The starting design was a 79-residue minibinder that lay with its first and third helices against a PIN domain-containing protein from unclassified Gammaproteobacteria.

Target sequence: MKAVEYIVLDCSVTMAWILRDELMSEKADAILCLFEKKQAKVPTIWSLEVANVLCLAERQKKITAFDAAEFKEFLSELPIQIDHDTSSRAMGSVYMLAKTEQLSVYDAAYLEMAIRENSPLATFDKALKSAAKRNGVVIL

Starting binder: SEEQRRRKKSFIKAQIKLILIYVRRSSNEDVKEFFVQVISALKDFLDADIEDDEEFEKLYEENVSLTKKAFKIFDKYHQ

Predicted starting complex, target first:
């Protein structure tokens, strides 16, 4: 009855909190507010994706190194749980889901987690949204 | 309840860090001043030693509402 409510959070929503886009960031902010009561769950690839986007944004001068450092501190204050079981699932259920839904293995990792955790998925990726709906996963 | 207070305080700390980024990136001085006022209110909430649970929740919700307003204002004036 008192289960922890998780949200599977992808990189696209995460990055909309710092790399502002008029429409996407409004939706991302609504998702951010859910973390006052809910927790996020992410595969380990999420960390690499976020780091990559931050590096690119710094190189393009869209943010400063100081901005990136502050954003990493911001993320550290959020209830984000990293699922360290991705490698054990990658060659099995994640791989099969990627094939069935015609997703990248990286996108399938998010979907597999949302299914396994019976949790909603936060993403702006259209293909991932469509696959999630076909699998009965609530999109936020 | 003590754990939930800790989580809510951590959430407010996270908001301060994000809004600080917005202050530095905003080119509109009136918007910057508003963000500084939002940060000040959030810090006052964190520094207040609110013992009453009902008062804590009321002030927490007011500060969360203030951060939502700040996000919308940033998006309206950000290029």

Helix 1 set Ala14, Leu18 and Ile21 against a hydrophobic patch formed by the target's Ile18, Phe71 and Phe74 and bordered by acidic residues. Helix 3 met the target around Arg20, Leu32 and Glu36. All structures and outcomes described here were computed, and none was checked by experiment.

## Q15S and L18V

Together, Q15S and L18V made the design far less likely to bind, by the model. In helix 1, Leu18 had rested on the target's Phe71 and Phe74, while Gln15 only grazed the surface. The mutant could not be placed reliably, and the effects of the two mutations could not be separated.

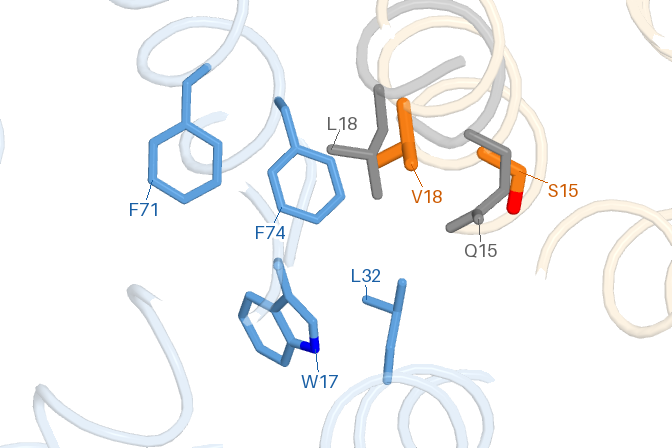
L18V and Q15S, with old side chains in gray, new ones in orange, and target Trp17, Leu32, Phe71 and Phe74 in blue. Throughout, dashed lines are the polar contacts of just the one model drawn; the text goes by what most predictions agree on, which may be fewer bonds.

## L18V and R24M

Pairing L18V with R24M was predicted to weaken binding greatly, again leaving no dependable pose. Methionine could not replace the salt bridge from binder Arg24 to target Asp67. Suspicion fell on the shared L18V, although it was never tested alone.

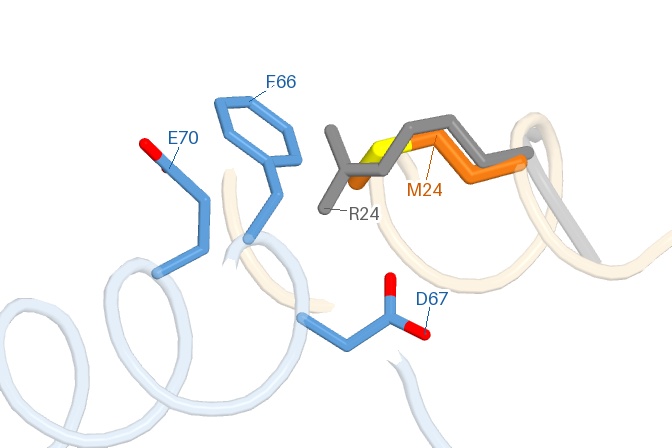
R24M beside target Phe66, Asp67 and Glu70.

## L20K

The modelled interface improved with L20K, and this mutant became the working design. Both side chains merely brushed target Glu70, though binder Ser10 gained a hydrogen bond to target Glu77. Lysine may have suited the acidic surroundings, but its direct contacts did not explain the gain.

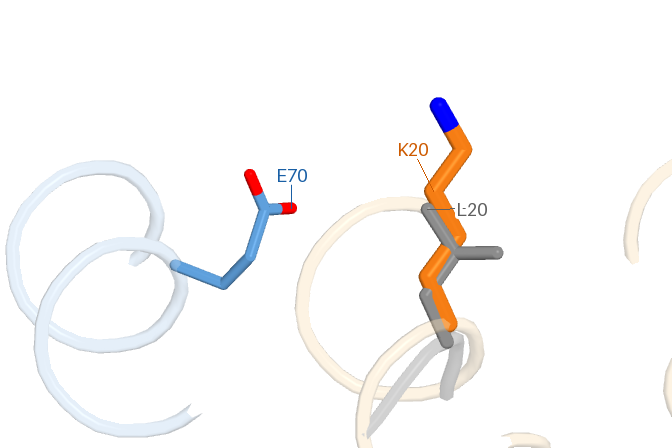
L20K near target Glu70.

## F11L

F11L was predicted to stabilize the complex greatly and was carried forward. Phenylalanine had lain across target Leu32, Cys33 and Glu36, whereas leucine touched only Leu32. Ser10 lost its hydrogen bond, but binder Lys8 reached target Glu36, Leu18 reached target Trp17, and Lys17 formed a salt bridge with target Glu77. The smaller side chain probably let helix 1 settle better.

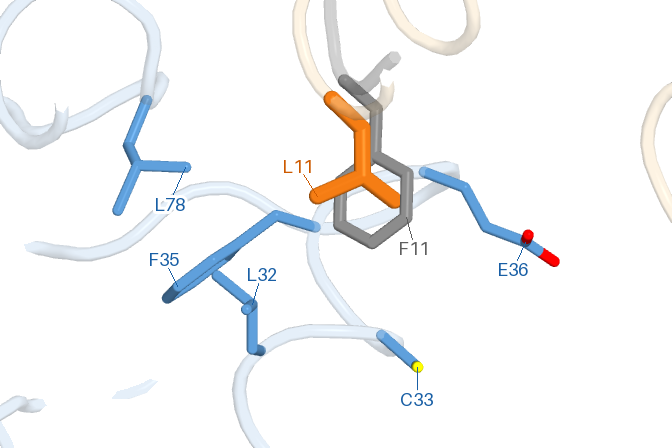
F11L among target Leu32, Cys33, Phe35, Glu36 and Leu78.

## F71Y

Predicted binding hardly changed with F71Y, which was not kept. This ring in binder helix 3 stayed against target Asp29 but left Leu32, suggesting that the latter contact mattered little.

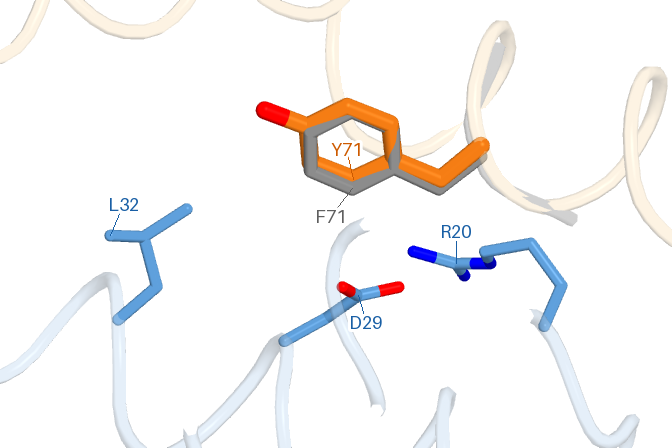
F71Y with target Arg20, Asp29 and Leu32.

## H78R

H78R left the modelled interface much as it was and was set aside. Binder His78 had made no lasting contact, and arginine only skimmed target Arg20 and Glu22, apparently too lightly to matter.

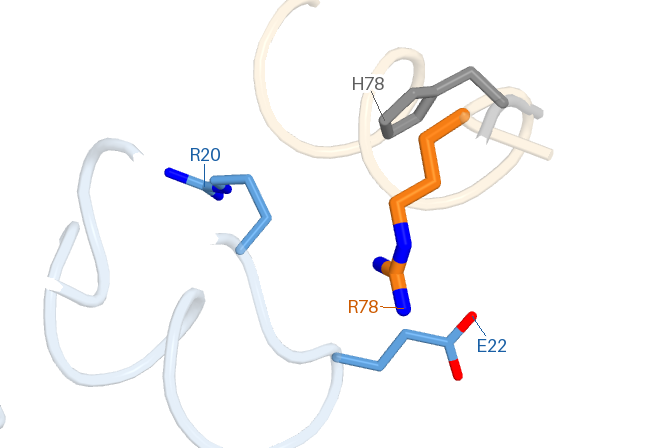
H78R near target Arg20 and Glu22.

## K20F and K68I

With K20F and K68I, the mutant was about as likely to bind, by the model, so both lysines stayed. The new Phe20 lay on target Phe66 and Glu70, while Ile68, like the lysine before it, scarcely reached target Cys33. Binder Lys17 lost its salt bridge, perhaps offsetting the added packing.

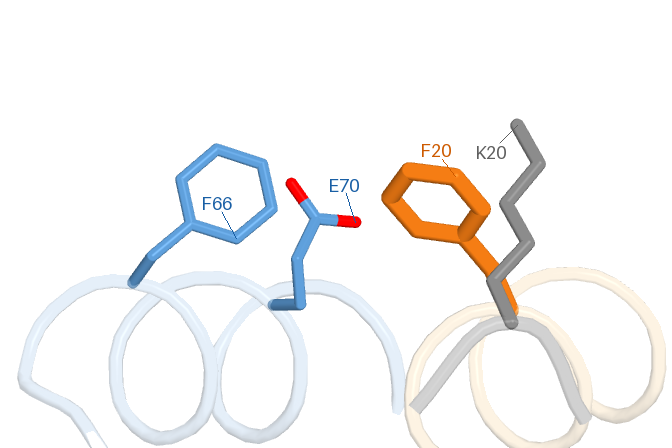
K20F beside target Phe66 and Glu70.

## L11A

The modelled interface deteriorated sharply with L11A. Alanine lost leucine's contact with target Leu32 and found no steady substitute, and binder Leu18 came away from target Phe71. Position 11 thus seemed to need intermediate bulk, more than alanine offered but less than phenylalanine.

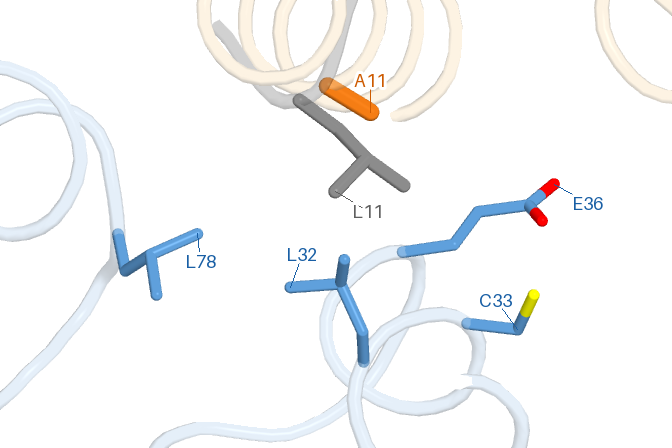
L11A with target Leu32, Cys33, Glu36 and Leu78.

## K17M

K17M made no appreciable difference to predicted binding and was not adopted. Methionine preserved the packing against target Glu73 and Phe74 but gave up Glu77, salt bridge included. That ion pair appeared dispensable, as ion pairs exposed to water often are.

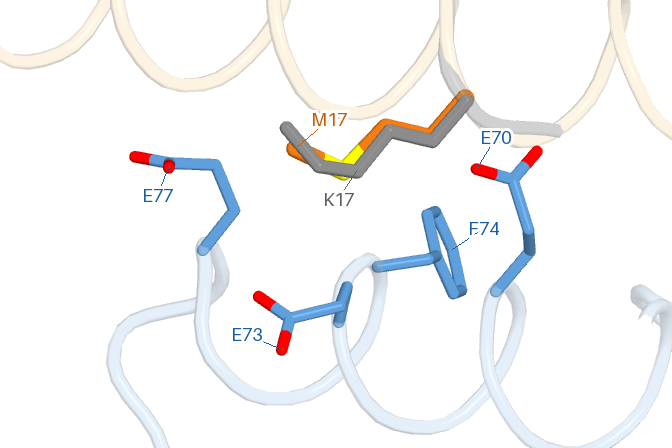
K17M among target Glu70, Glu73, Phe74 and Glu77.

## R7N

The predicted stability of the complex held steady with R7N, and the working design retained arginine. Binder Arg7 had hydrogen-bonded to the backbone of target Lys37 and Lys38 and touched Glu36 and Gln39. Asparagine kept only the Glu36 contact, so the longer reach seemed to add little.

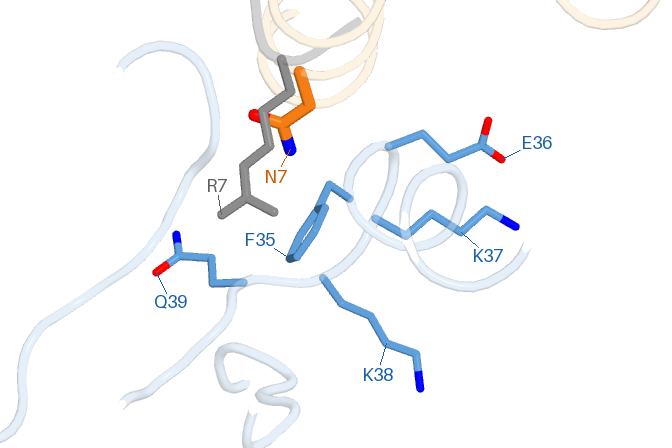
R7N beside the target stretch from Phe35 to Gln39.

## R24H

R24H was predicted to strengthen binding and joined the working design. Arginine had formed salt bridges with target Asp67 and Glu70 while leaning on Phe66. Histidine kept Phe66, added Thr64 and hydrogen-bonded to Asp67. The fit of a compact polar ring may have outweighed the lost ion pairs, which included that of binder Lys17 with target Glu77.

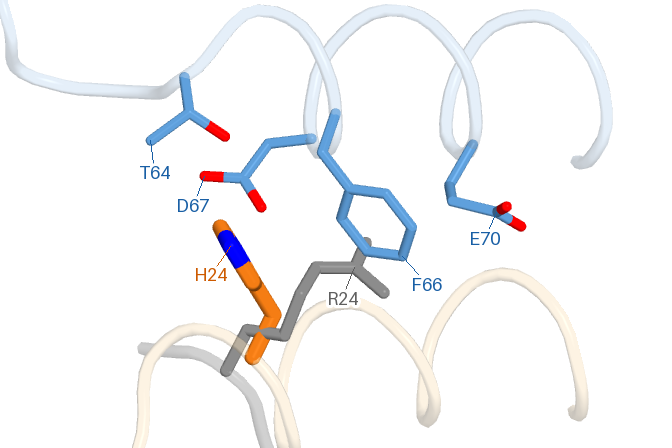
R24H with target Thr64, Phe66, Asp67 and Glu70.

## I21E

I21E was predicted to destabilize the complex severely. Binder Ile21 had nestled among target Ile18, Asp67, Glu70 and Phe71. Glutamate kept most of these neighbours and hydrogen-bonded to the backbone of target Phe71, but this probably could not repay the cost of putting a negative charge in a hydrophobic site rimmed with acids.

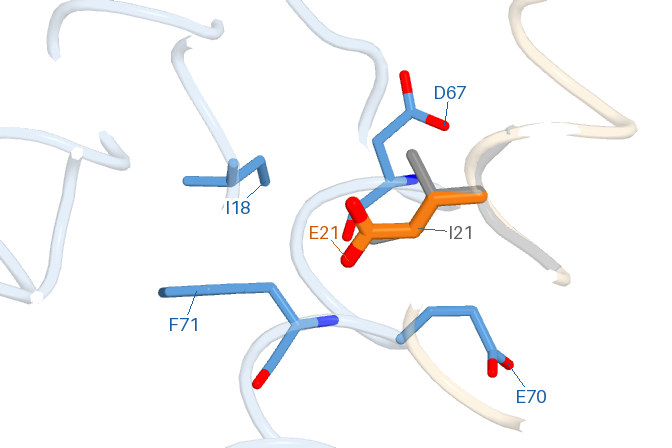
I21E among target Ile18, Asp67, Glu70 and Phe71.

## D75E

D75E made the design less likely to bind, by the model. In helix 3, glutamate preserved the salt bridge to target Arg20 and escaped the like charge of Asp29, but lost aspartate's contact with Glu22. These mixed changes did not clearly explain the decline.

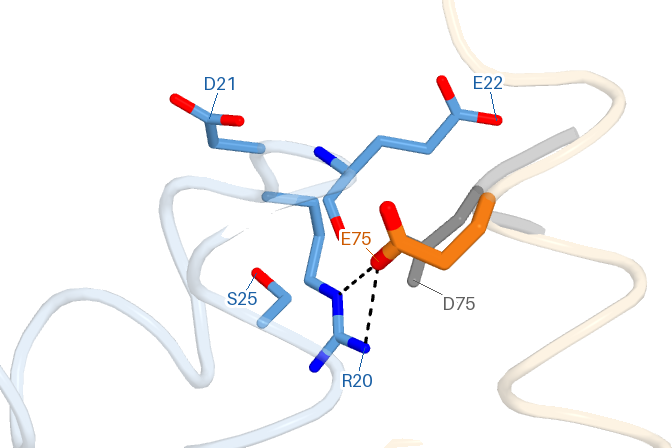
D75E near target Arg20, Asp21, Glu22 and Ser25.

## L11Q and Y22H

Combining L11Q with Y22H was predicted to weaken binding. Binder Gln11 exchanged packing on target Leu32 for a hydrogen bond to its backbone. His22 lost tyrosine's hydrogen bond to target Arg20, instead bonding to the Trp17 backbone and resting on Ile18 and Arg20. Binder Lys17 gained salt bridges, but Ala14 left target Phe74. Neither mutation could be blamed individually.

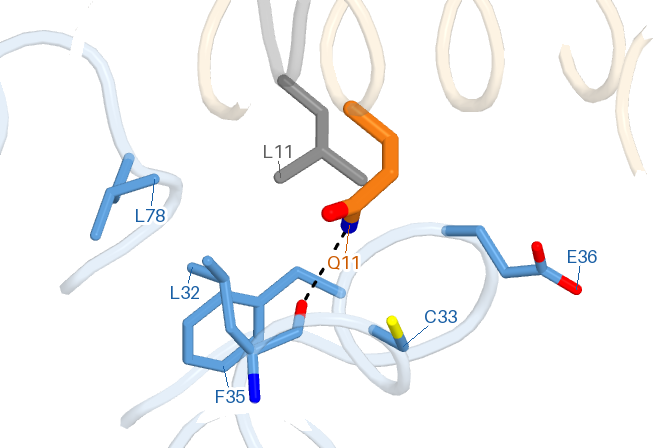
L11Q with target Leu32, Cys33, Phe35, Glu36 and Leu78.

## K17A and Q79T

K17A and Q79T together improved the modelled interface, and both were carried forward. Binder Ala17 still touched target Glu73 and Phe74, while Thr79 lay against target Arg20, whose backbone glutamine had hydrogen-bonded. Binder Leu11 shifted from target Leu32 to Phe35, and binder Arg7 and Tyr60 gained packing on target Pro79 and Glu36, respectively. The binder may have seated better overall, but the credit could not be divided.

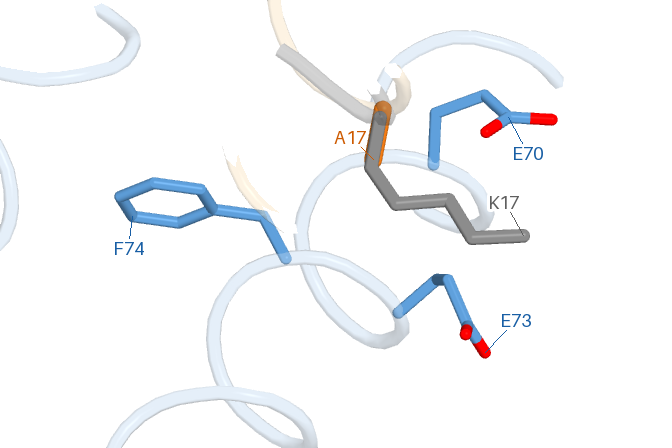
K17A beside target Glu70, Glu73 and Phe74.

## A14M

With A14M, the modelled interface deteriorated greatly. Alanine had sat on target Phe74, whereas methionine extended to Leu32, Glu77, Leu78 and Pro79. Binder Arg7 and Leu11 lost their interactions with target Phe35, suggesting that the extra bulk had displaced the helix.

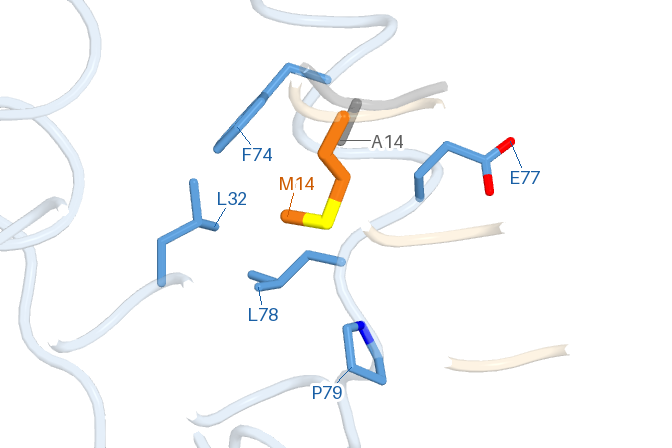
A14M among target Leu32, Phe74, Glu77, Leu78 and Pro79.

## L18D

The L18D mutant was far less likely to bind, by the model. Leucine had lain against target Phe71 and Phe74, and with aspartate no trustworthy pose emerged. A short, charged side chain was presumably a poor partner for those aromatic rings.

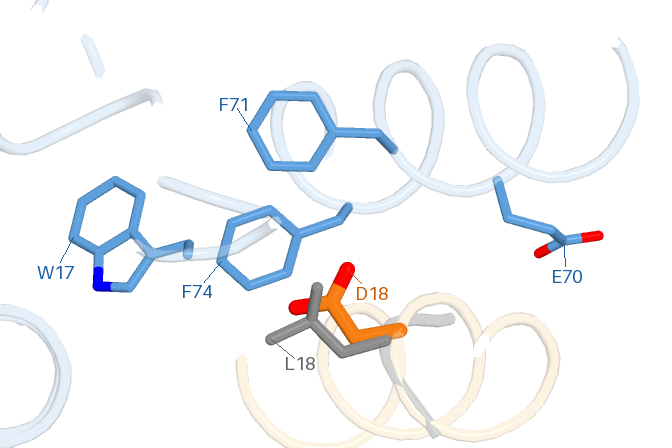
L18D laid onto the earlier design's pose, with target Trp17, Glu70, Phe71 and Phe74.

## F74Y

F74Y left predicted binding essentially unchanged and was not retained. Either ring at this helix 3 position rested on target Arg20. Binder Arg25 gained a salt bridge to target Asp67 and a hydrogen bond to the Lys62 backbone, without evident benefit.

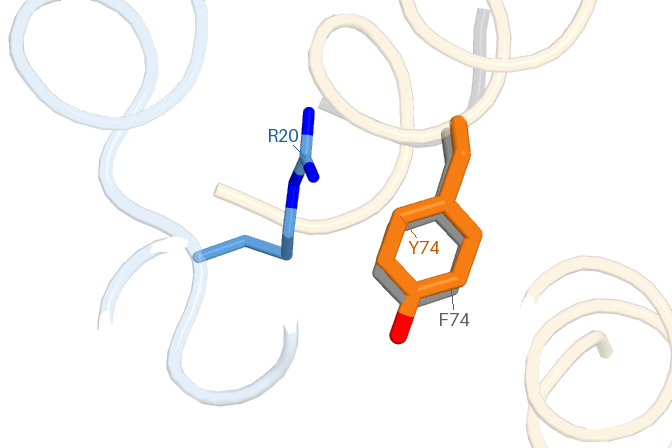
F74Y beside target Arg20.

## A14V

A14V was predicted to destabilize the complex markedly. Valine kept the contact with target Phe74 and added Glu77 and Leu78, but binder Arg7 lost its hold on target Phe35, Lys38 and Pro79. As with methionine, the site appeared too tight for more than a methyl group.

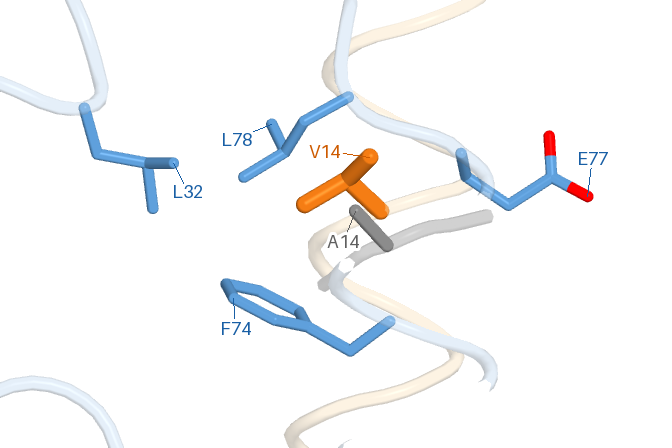
A14V with target Leu32, Phe74, Glu77 and Leu78.

## The final design and the target's preferences

The best design carried F11L, K17A, L20K, R24H and Q79T. Its interface was confidently predicted, and by the model it was far more likely to bind than the starting design.

Final binder: SEEQRRRKKSLIKAQIALIKIYVHRSSNEDVKEFFVQVISALKDFLDADIEDDEEFEKLYEENVSLTKKAFKIFDKYHT

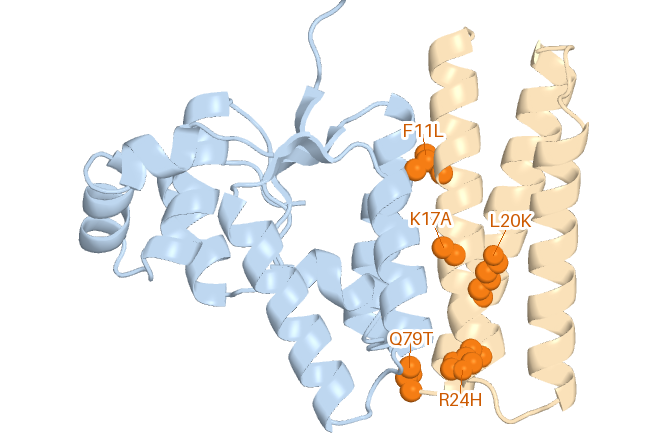
The final complex, with the target in pale blue, the binder in pale orange and the side chains that differ from the start as orange spheres.

The predictions favored a closely fitted hydrophobic face on binder helix 1: a medium-sized leucine at 11, a small alanine at 14, and Leu18 and Ile21 against the target's aromatic patch. Around that core they favored lysine at 20, histidine at 24, and alanine at 17 together with threonine at 79. On helix 3, aspartate was preferred to glutamate at 75, opposite target Arg20, while binder positions 71 and 74 accepted either phenylalanine or tyrosine.

The changes to avoid, by the model, were added bulk at binder position 14, negative charge at 18 or 21, alanine or phenylalanine at 11, and probably valine at 18. Extra salt bridges and hydrogen bonds were no reliable route to stronger predicted binding, which seemed to depend more on the size and shape of the side chains that seated helix 1.